Designing a nanobody against FlhA from Roseburia intestinalis

A helical tyrosine, offering both a broad aromatic face and a hydroxyl group, marked the binding site on the flagellar biosynthesis protein FlhA from Roseburia intestinalis. The binder was a nanobody, and both chains are numbered sequentially as shown, without an antibody numbering scheme. All structures and outcomes were computed, and none was confirmed by experiment.

Target sequence: MTEYVRQSLKKAISSKYFPANETTSVITLDPKVEQEIMASVKQTEQGAYLTLDPETTKAIMNSVQNEVTKLENMGKTPIVITSPIVRMYFKKLTEDYFKDLIVVSYNEIESNVELQSVGIISRDGDK

Starting nanobody: QVQLVESGGGVVQPGRSLRLSCAASGSIYGIYEMGWYRQAPGKQRELVASIDVVGGITNYADSVKGRFTISRDNSKNTMYLQMNSLKPEDTAVYYCYADLVELDPGGRISIGDYWGQGTQVTVSS

A model of the two together, with the target as the first chain:
Amino acid sequence: MTEYVRQSLKKAISSKYFPANETTSVITLDPKVEQEIMASVKQTEQGAYLTLDPETTKAIMNSVQNEVTKLENMGKTPIVITSPIVRMYFKKLTEDYFKDLIVVSYNEIESNVELQSVGIISRDGDK
Amino acid sequence: QVQLVESGGGVVQPGRSLRLSCAASGSIYGIYEMGWYRQAPGKQRELVASIDVVGGITNYADSVKGRFTISRDNSKNTMYLQMNSLKPEDTAVYYCYADLVELDPGGRISIGDYWGQGTQVTVSS
Repeated sequence: MTEYVRQSLKKAISSKYFPANETTSVITLDPKVEQEIMASVKQTEQGAYLTLDPETTKAIMNSVQNEVTKLENMGKTPIVITSPIVRMYFKKLTEDYFKDLIVVSYNEIESNVELQSVGIISRDGDK
Repeated sequence: QVQLVESGGGVVQPGRSLRLSCAASGSIYGIYEMGWYRQAPGKQRELVASIDVVGGITNYADSVKGRFTISRDNSKNTMYLQMNSLKPEDTAVYYCYADLVELDPGGRISIGDYWGQGTQVTVSS
């Protein structure tokens, strides 16, 4: 997808999920989790896939469940914010279990949007 | 509060080299792009080089390709511009910029462009 098309989608994504003049509660991804996801990416001629070990995957998915539950109990739509390159891999990792989870990258959000992190997805699982 | 601090500017003769540094500090959650712009007197600010921190993709203005190299220290929020074979037309104030995410202790997220104060590079014969 070209950068021109991405910038047009940025405005559409921001207006859909991040209303002007109000603070939107979001879940952030621990930088260590982003780093582990990127380190696990293997490139093949057929495409890229993740090689996260099962214990790391389980810890991340438990953390996602905890943060999703917290937002749902507040009556809010679960939204996770990630770095641009991690977004597609995180979405692939979670989409089968969390079909309603919205995953947006930082570069898809306009700078005038007010966001509040109310949870962090981490592998430590000490939530 | 995020700060970008440039260093490494100066006065050099044509054909010489300089290395610029840009250090980012503050409540930084993530940086997804950093780069250099320059502005000569009476001219508009122009892109010199950028690096996509996540993907590692670099871009250069045509006027500096083959002479300038942008790089980043993976362990730090620091970026470098190696400027070789400097020419008088490279004379300008060089500004570091970063597209980044700030996360304060209270959980407030700010997304935007941040700019340094600039460092003067003068190439004079």

That tyrosine was target Y106, and the binder's Y29 and Y32 in CDR1 and V101 in CDR3 all rested against it. In CDR2, binder V54 met target I85, while the CDR3 backbone formed hydrogen bonds with the target strand from L115 to S117. Each candidate was made from the best design so far and compared with it.

Candidate 1. V54Q with G112S was predicted to impair binding. Binder V54 had rested on target I85, whereas G112 in CDR3 only grazed target S111. The model could not place this candidate reliably, so its new contacts were unknown. A polar glutamine may have suited the isoleucine poorly, though either substitution could have been responsible. The starting design was kept.

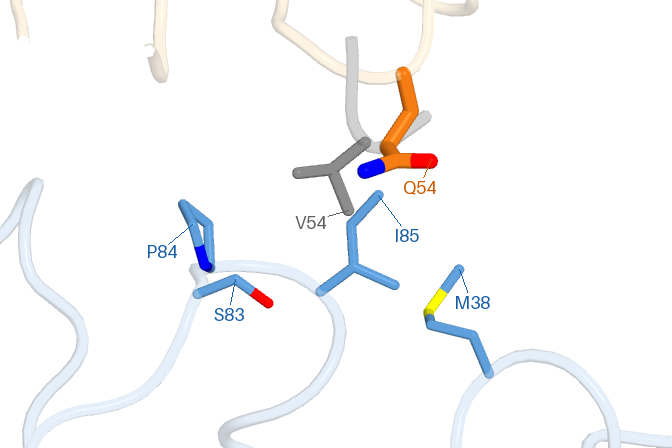
V54Q near target M38, S83, P84 and I85, with the old side chain gray, the new one orange and target residues blue. Here and below, any dashes link polar atoms that lie close in one sampled model; only those that persist from model to model count as bonds in the text.

Candidate 2. The calculation disfavored Y29I with G106L. Binder Y29 had lain against target T28, P31 and Y106 and hydrogen-bonded to the backbone of L29, while the backbone of binder G106 bonded to target Q116. No dependable pose emerged. Isoleucine lacks the flat ring, and leucine restricts a backbone more than glycine does, so both were plausible causes.

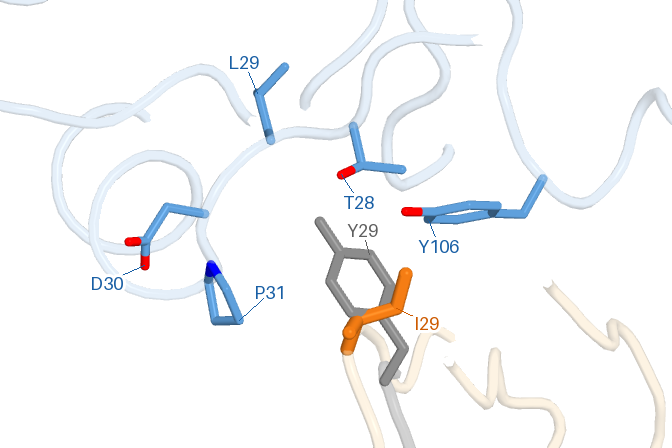
Y29I beside target T28, L29, P31 and Y106.

Candidate 3. G107P with I109L was predicted to impair binding severely. Binder G107 had hydrogen-bonded through its backbone to target Q116 and S117, and binder I109 had paired with the backbone of L115 while touching L115 and S117. The new placement was uncertain. Proline has no amide hydrogen and could have disrupted this pairing, although the leucine may also have contributed.

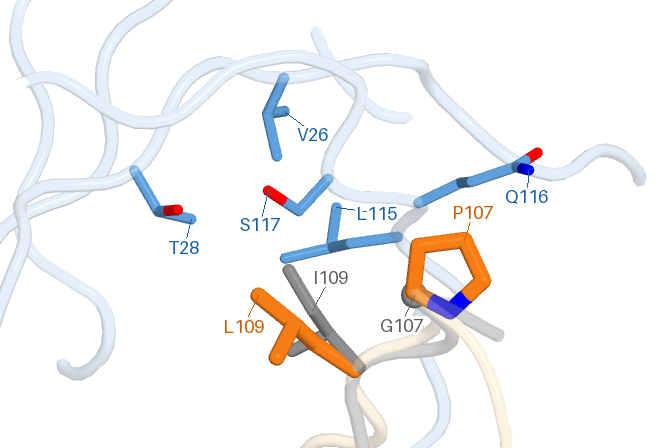
G107P and I109L near target L115, Q116 and S117.

Candidate 4. Y29L with L103W was disfavored by the calculation, and the complex could not be modelled with confidence. Leucine removed the binder ring that had covered target T28, P31 and Y106. Tryptophan added considerable bulk in CDR3, where binder L103 had only brushed target S117. Lost packing and crowding were both possible.

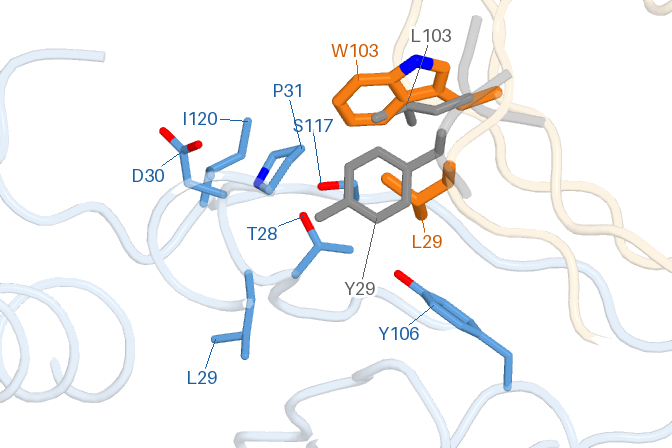
Y29L and L103W near target T28, P31, Y106 and S117.

Candidate 5. Predicted binding weakened with Y32D and I111G. Binder Y32 had contacted target P84, Y106 and N107, and binder I111 had leaned on the target's I109. No reliable arrangement was found. A charge beside largely nonpolar surfaces, or the loss of the isoleucine side chain, might have accounted for the decline.

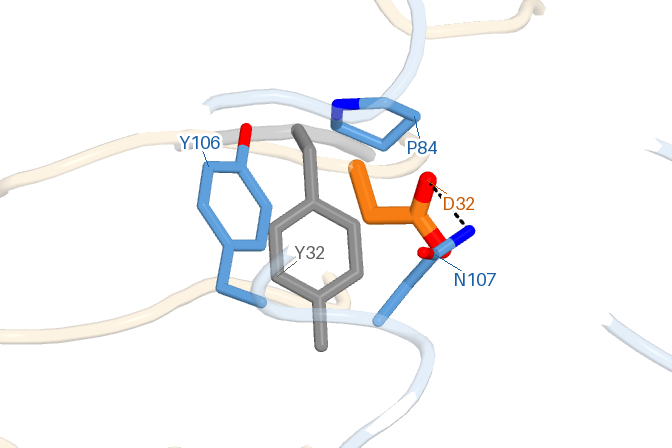
Y32D near target P84, Y106 and N107.

Candidate 6. I109T alone was strongly disfavored by the calculation. Binder I109 had combined a backbone hydrogen bond to target L115 with packing against L115 and S117, and the variant had no trustworthy pose. Threonine keeps the branched shape and can make the same backbone bond, which suggested that the size or nonpolar character of the side chain mattered.

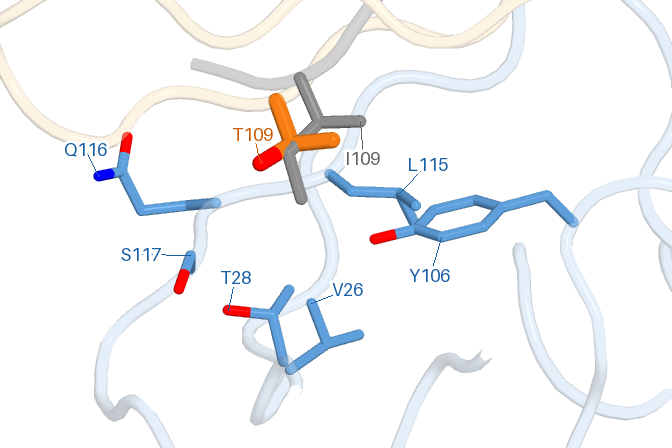
I109T near target T28, L115, Q116 and S117.

Candidate 7. Y29N with I111R was predicted to impair binding greatly. A small amide replaced the binder ring on target T28, P31 and Y106, and a long, charged side chain replaced the isoleucine on target I109. Both plausibly sacrificed nonpolar contact, but the binder's position was unresolved and their effects could not be separated.

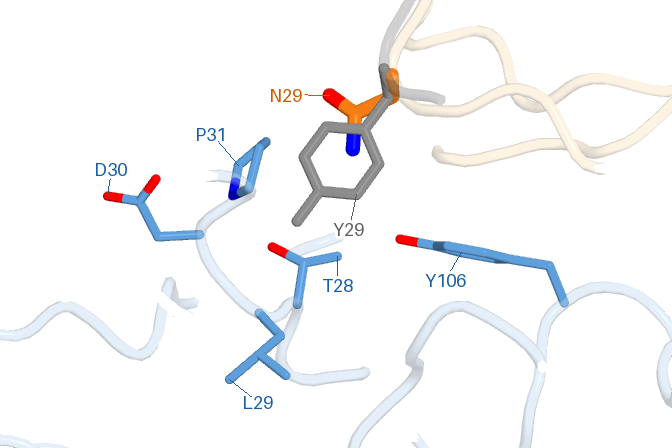
Y29N, laid onto the earlier design's pose, near target T28, L29, P31 and Y106.

Candidate 8. The calculation heavily disfavored the single substitution V101D. Binder V101 had sat against target Y106, and with aspartate the model found no convincing placement. A carboxylate gives up favorable contact with water when it is buried, and the tyrosine ring probably offered little in return.

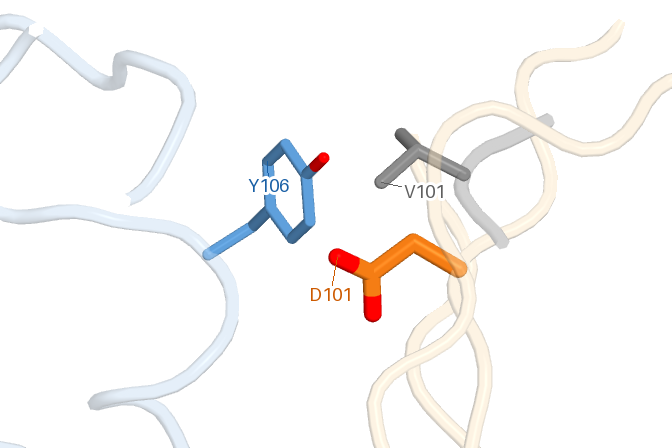
V101D beside target Y106.

Candidate 9. Y32W with G107S was predicted to impair binding. Tryptophan enlarged the binder ring that had met target P84, Y106 and N107, and serine added a side chain where the binder's backbone had bonded to target Q116 and S117. Either might have strained the fit, but the pose was too uncertain to tell.

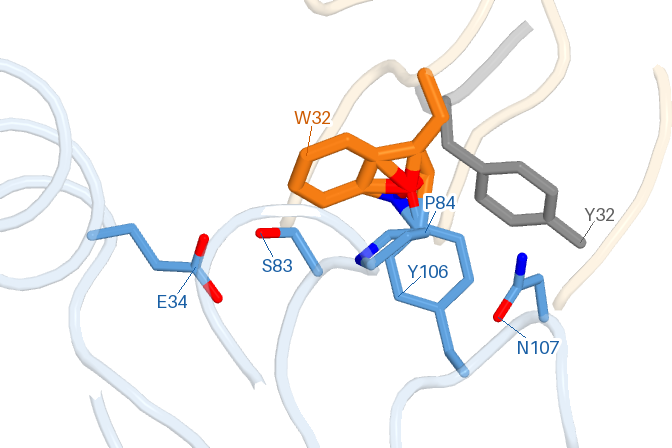
Y32W near target S83, P84, Y106 and N107.

Candidate 10. A large loss in predicted binding followed V101W with I109V. The binder side chain facing target Y106 grew much larger, while the one on target L115 and S117 lost a carbon. No firm pose resulted. Both stayed hydrophobic, which hinted that size and shape mattered at one or both positions.

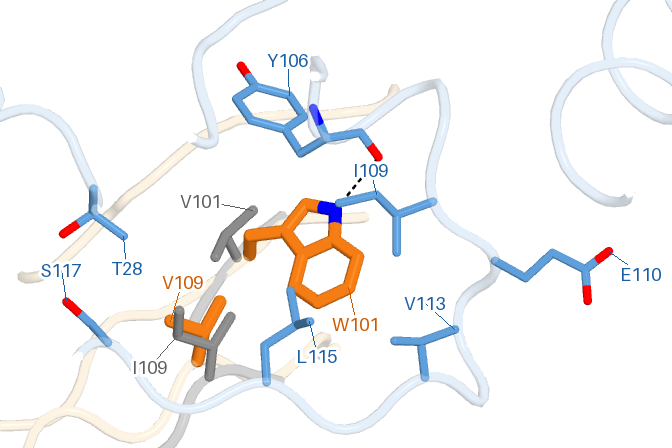
V101W and I109V near target Y106, L115 and S117.

Candidate 11. Y29V with G107Y was strongly disfavored by the calculation. The binder lost its ring over target T28, P31 and Y106 and gained one where glycine had approached target Q116 and S117. With no reliable structure, a gap at the first site and crowding at the second remained only possibilities.

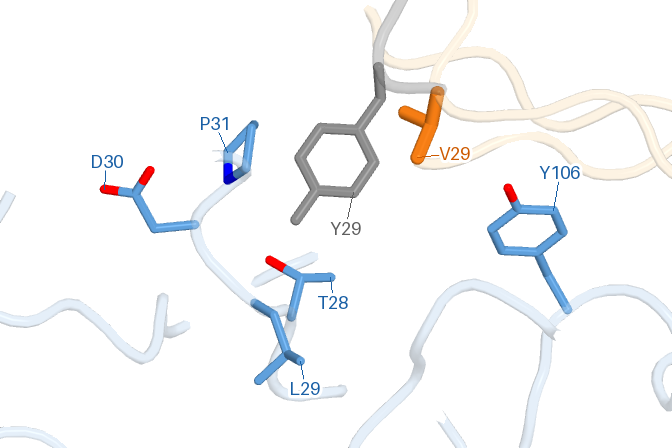
Y29V near target T28, L29, P31 and Y106.

Candidate 12. R108N on its own was predicted to impair binding and left the pose in doubt. Binder R108 in CDR3 had made only glancing contact with target E114, L115 and Q116, so its contacts did not explain the result. Arginine may have supplied a longer-range attraction to E114 or supported the loop's shape.

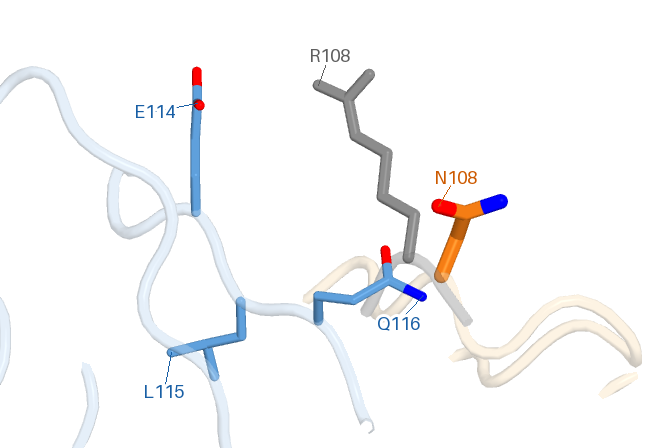
R108N near target E114, L115 and Q116.

Candidate 13. The calculation disfavored Y29I with R108Y. The binder again lost its ring on target T28, P31 and Y106, this time together with the positive charge near target E114. It could not be positioned with confidence. Earlier results made both substitutions suspect, without showing which mattered more.

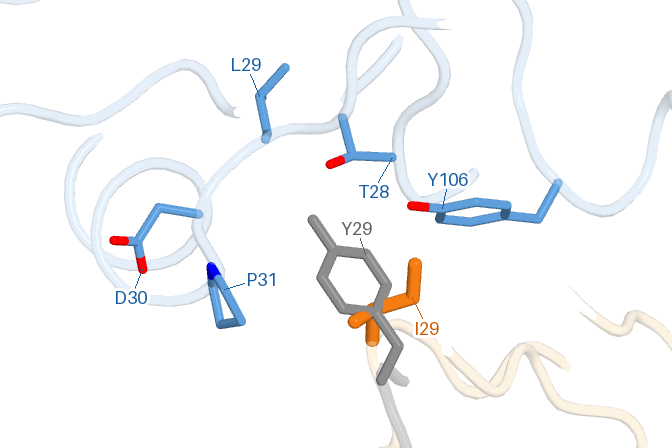
Y29I among target T28, L29, D30, P31 and Y106.

Candidate 14. Y32T with V101L left predicted binding about the same. Binder T32 still touched target Y106 and N107 but no longer reached P84, and L101 kept the contact with Y106. Elsewhere, binder Y29 gained a hydrogen bond to the backbone of target I81, and binder I109 lost its packing against target S117. A ring at position 32 thus appeared dispensable, at least alongside leucine at 101. The starting design remained the best design so far.

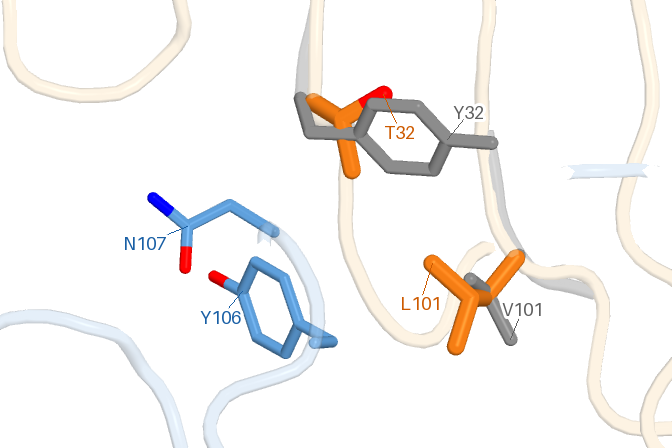
Y32T and V101L near target Y106 and N107, with the old binder laid onto the new pose.

Candidate 15. G107M alone was disfavored by the calculation. The backbone of binder G107 had bonded to target Q116 and S117, and the methionine variant gave no dependable pose. Every replacement tried here had been part of a disfavored candidate, suggesting that the pairing relied on glycine's small size or backbone freedom.

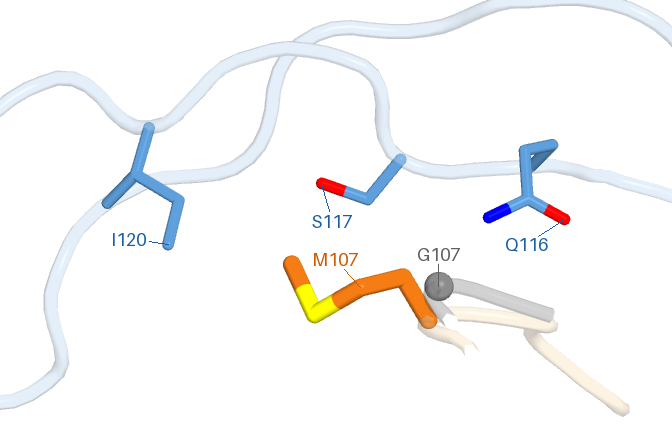
G107M near target Q116, S117 and I120.

Candidate 16. G30H with L103I was predicted to improve binding greatly. Binder G30 in CDR1 had made no lasting contact, whereas H30 lay against target P31 and hydrogen-bonded to E34 and S83. Binder I103 packed against target S117, which leucine had only skimmed, and binder Y29 now reached target I120. Histidine's polar ring plausibly suited this mixed surface, though neither substitution was tested alone. Both were carried forward in the new best design so far.

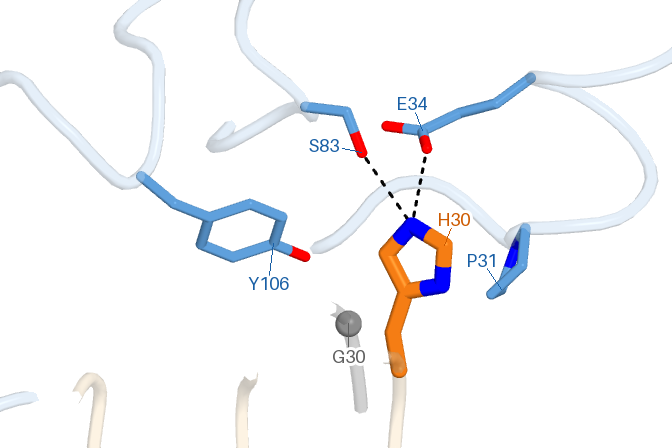
G30H near target P31, E34, S83 and Y106.

Candidate 17. The calculation favored D52N with G55A, both in CDR2. Binder N52 touched target I85 as aspartate had, but without a charge, and the methyl of A55 settled against target M38, which glycine had scarcely reached. Either could have improved the match to this nonpolar patch. Binder Y32 gained contact with target S83, and binder I109 with target I81. The improvement came even though binder H30 lost its hydrogen bonds to E34 and S83 and binder I57 left I85. Both substitutions were kept.

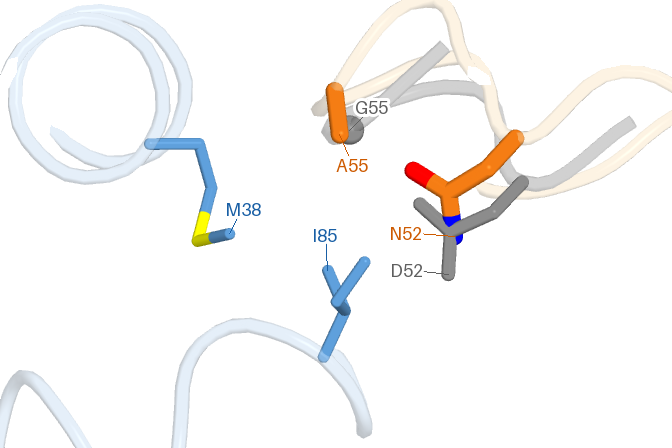
D52N and G55A near target M38 and I85.

Candidate 18. Y29F was predicted to improve binding and was retained. Binder Y29 had by then been packing against target T28, P31 and I120, with hydrogen bonds to T28 and the backbone of L29. Phenylalanine kept the packing and gave up those bonds, while binder H30 gained a hydrogen bond to target Y106. The ring therefore seemed to be the useful part, and the hydroxyl's bonds may not have repaid the cost of burying it.

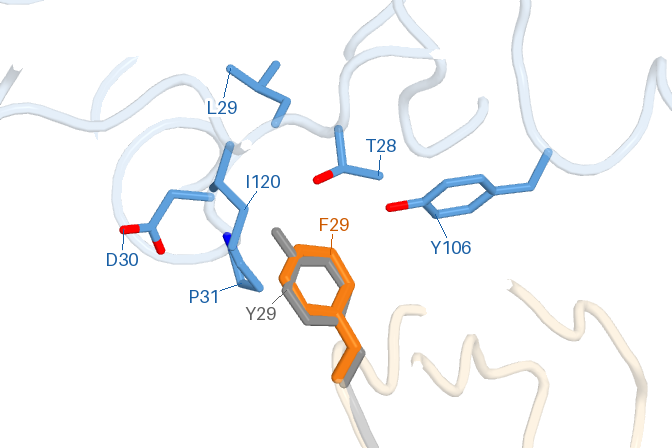
Y29F near target T28, L29, P31, Y106 and I120.

The best design overall was candidate 18, which carried Y29F, G30H, D52N, G55A and L103I. The calculation favored it strongly over the starting design and modelled its interface with confidence.

Final nanobody: QVQLVESGGGVVQPGRSLRLSCAASGSIFHIYEMGWYRQAPGKQRELVASINVVAGITNYADSVKGRFTISRDNSKNTMYLQMNSLKPEDTAVYYCYADLVEIDPGGRISIGDYWGQGTQVTVSS

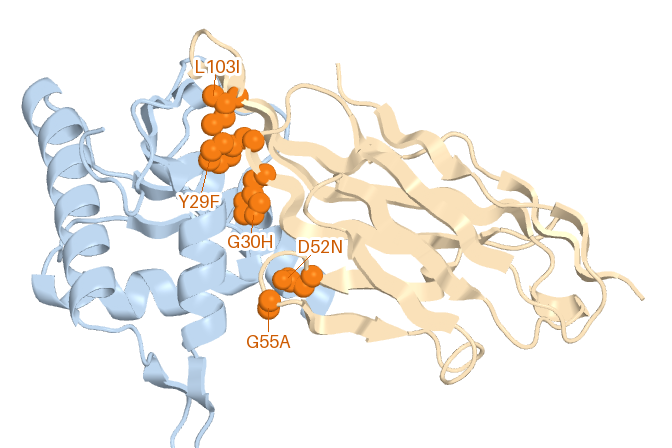
The final complex, with the target pale blue, the binder pale orange and the side chains that differ from the start as orange spheres.

Against this target, the predictions favored an aromatic ring at binder position 29, preferably phenylalanine, covering target T28, P31 and I120. Target Y106 was surrounded by binder H30, Y32, V101 and I111, with a modest nonpolar side chain preferred at 101 and some latitude at 32. Target M38 and I85 were best met by the uncharged, compact CDR2 set of N52, V54 and A55. Along the target strand from L115 to S117, the calculation favored backbone pairing with binder G107 and I109 intact and R108 retained, and the best design also had G106 and I103 there.

The clearest things to avoid, each disfavored on its own, were aspartate at binder position 101, threonine at 109, methionine at 107 and asparagine at 108. Nonaromatic residues at 29 and tryptophan at 32, 101 or 103 also fared poorly, though only in combination with other substitutions. Overall, the predictions favored preserving the CDR3 backbone pairing and adding well-fitted packing around it, even at the expense of side-chain hydrogen bonds.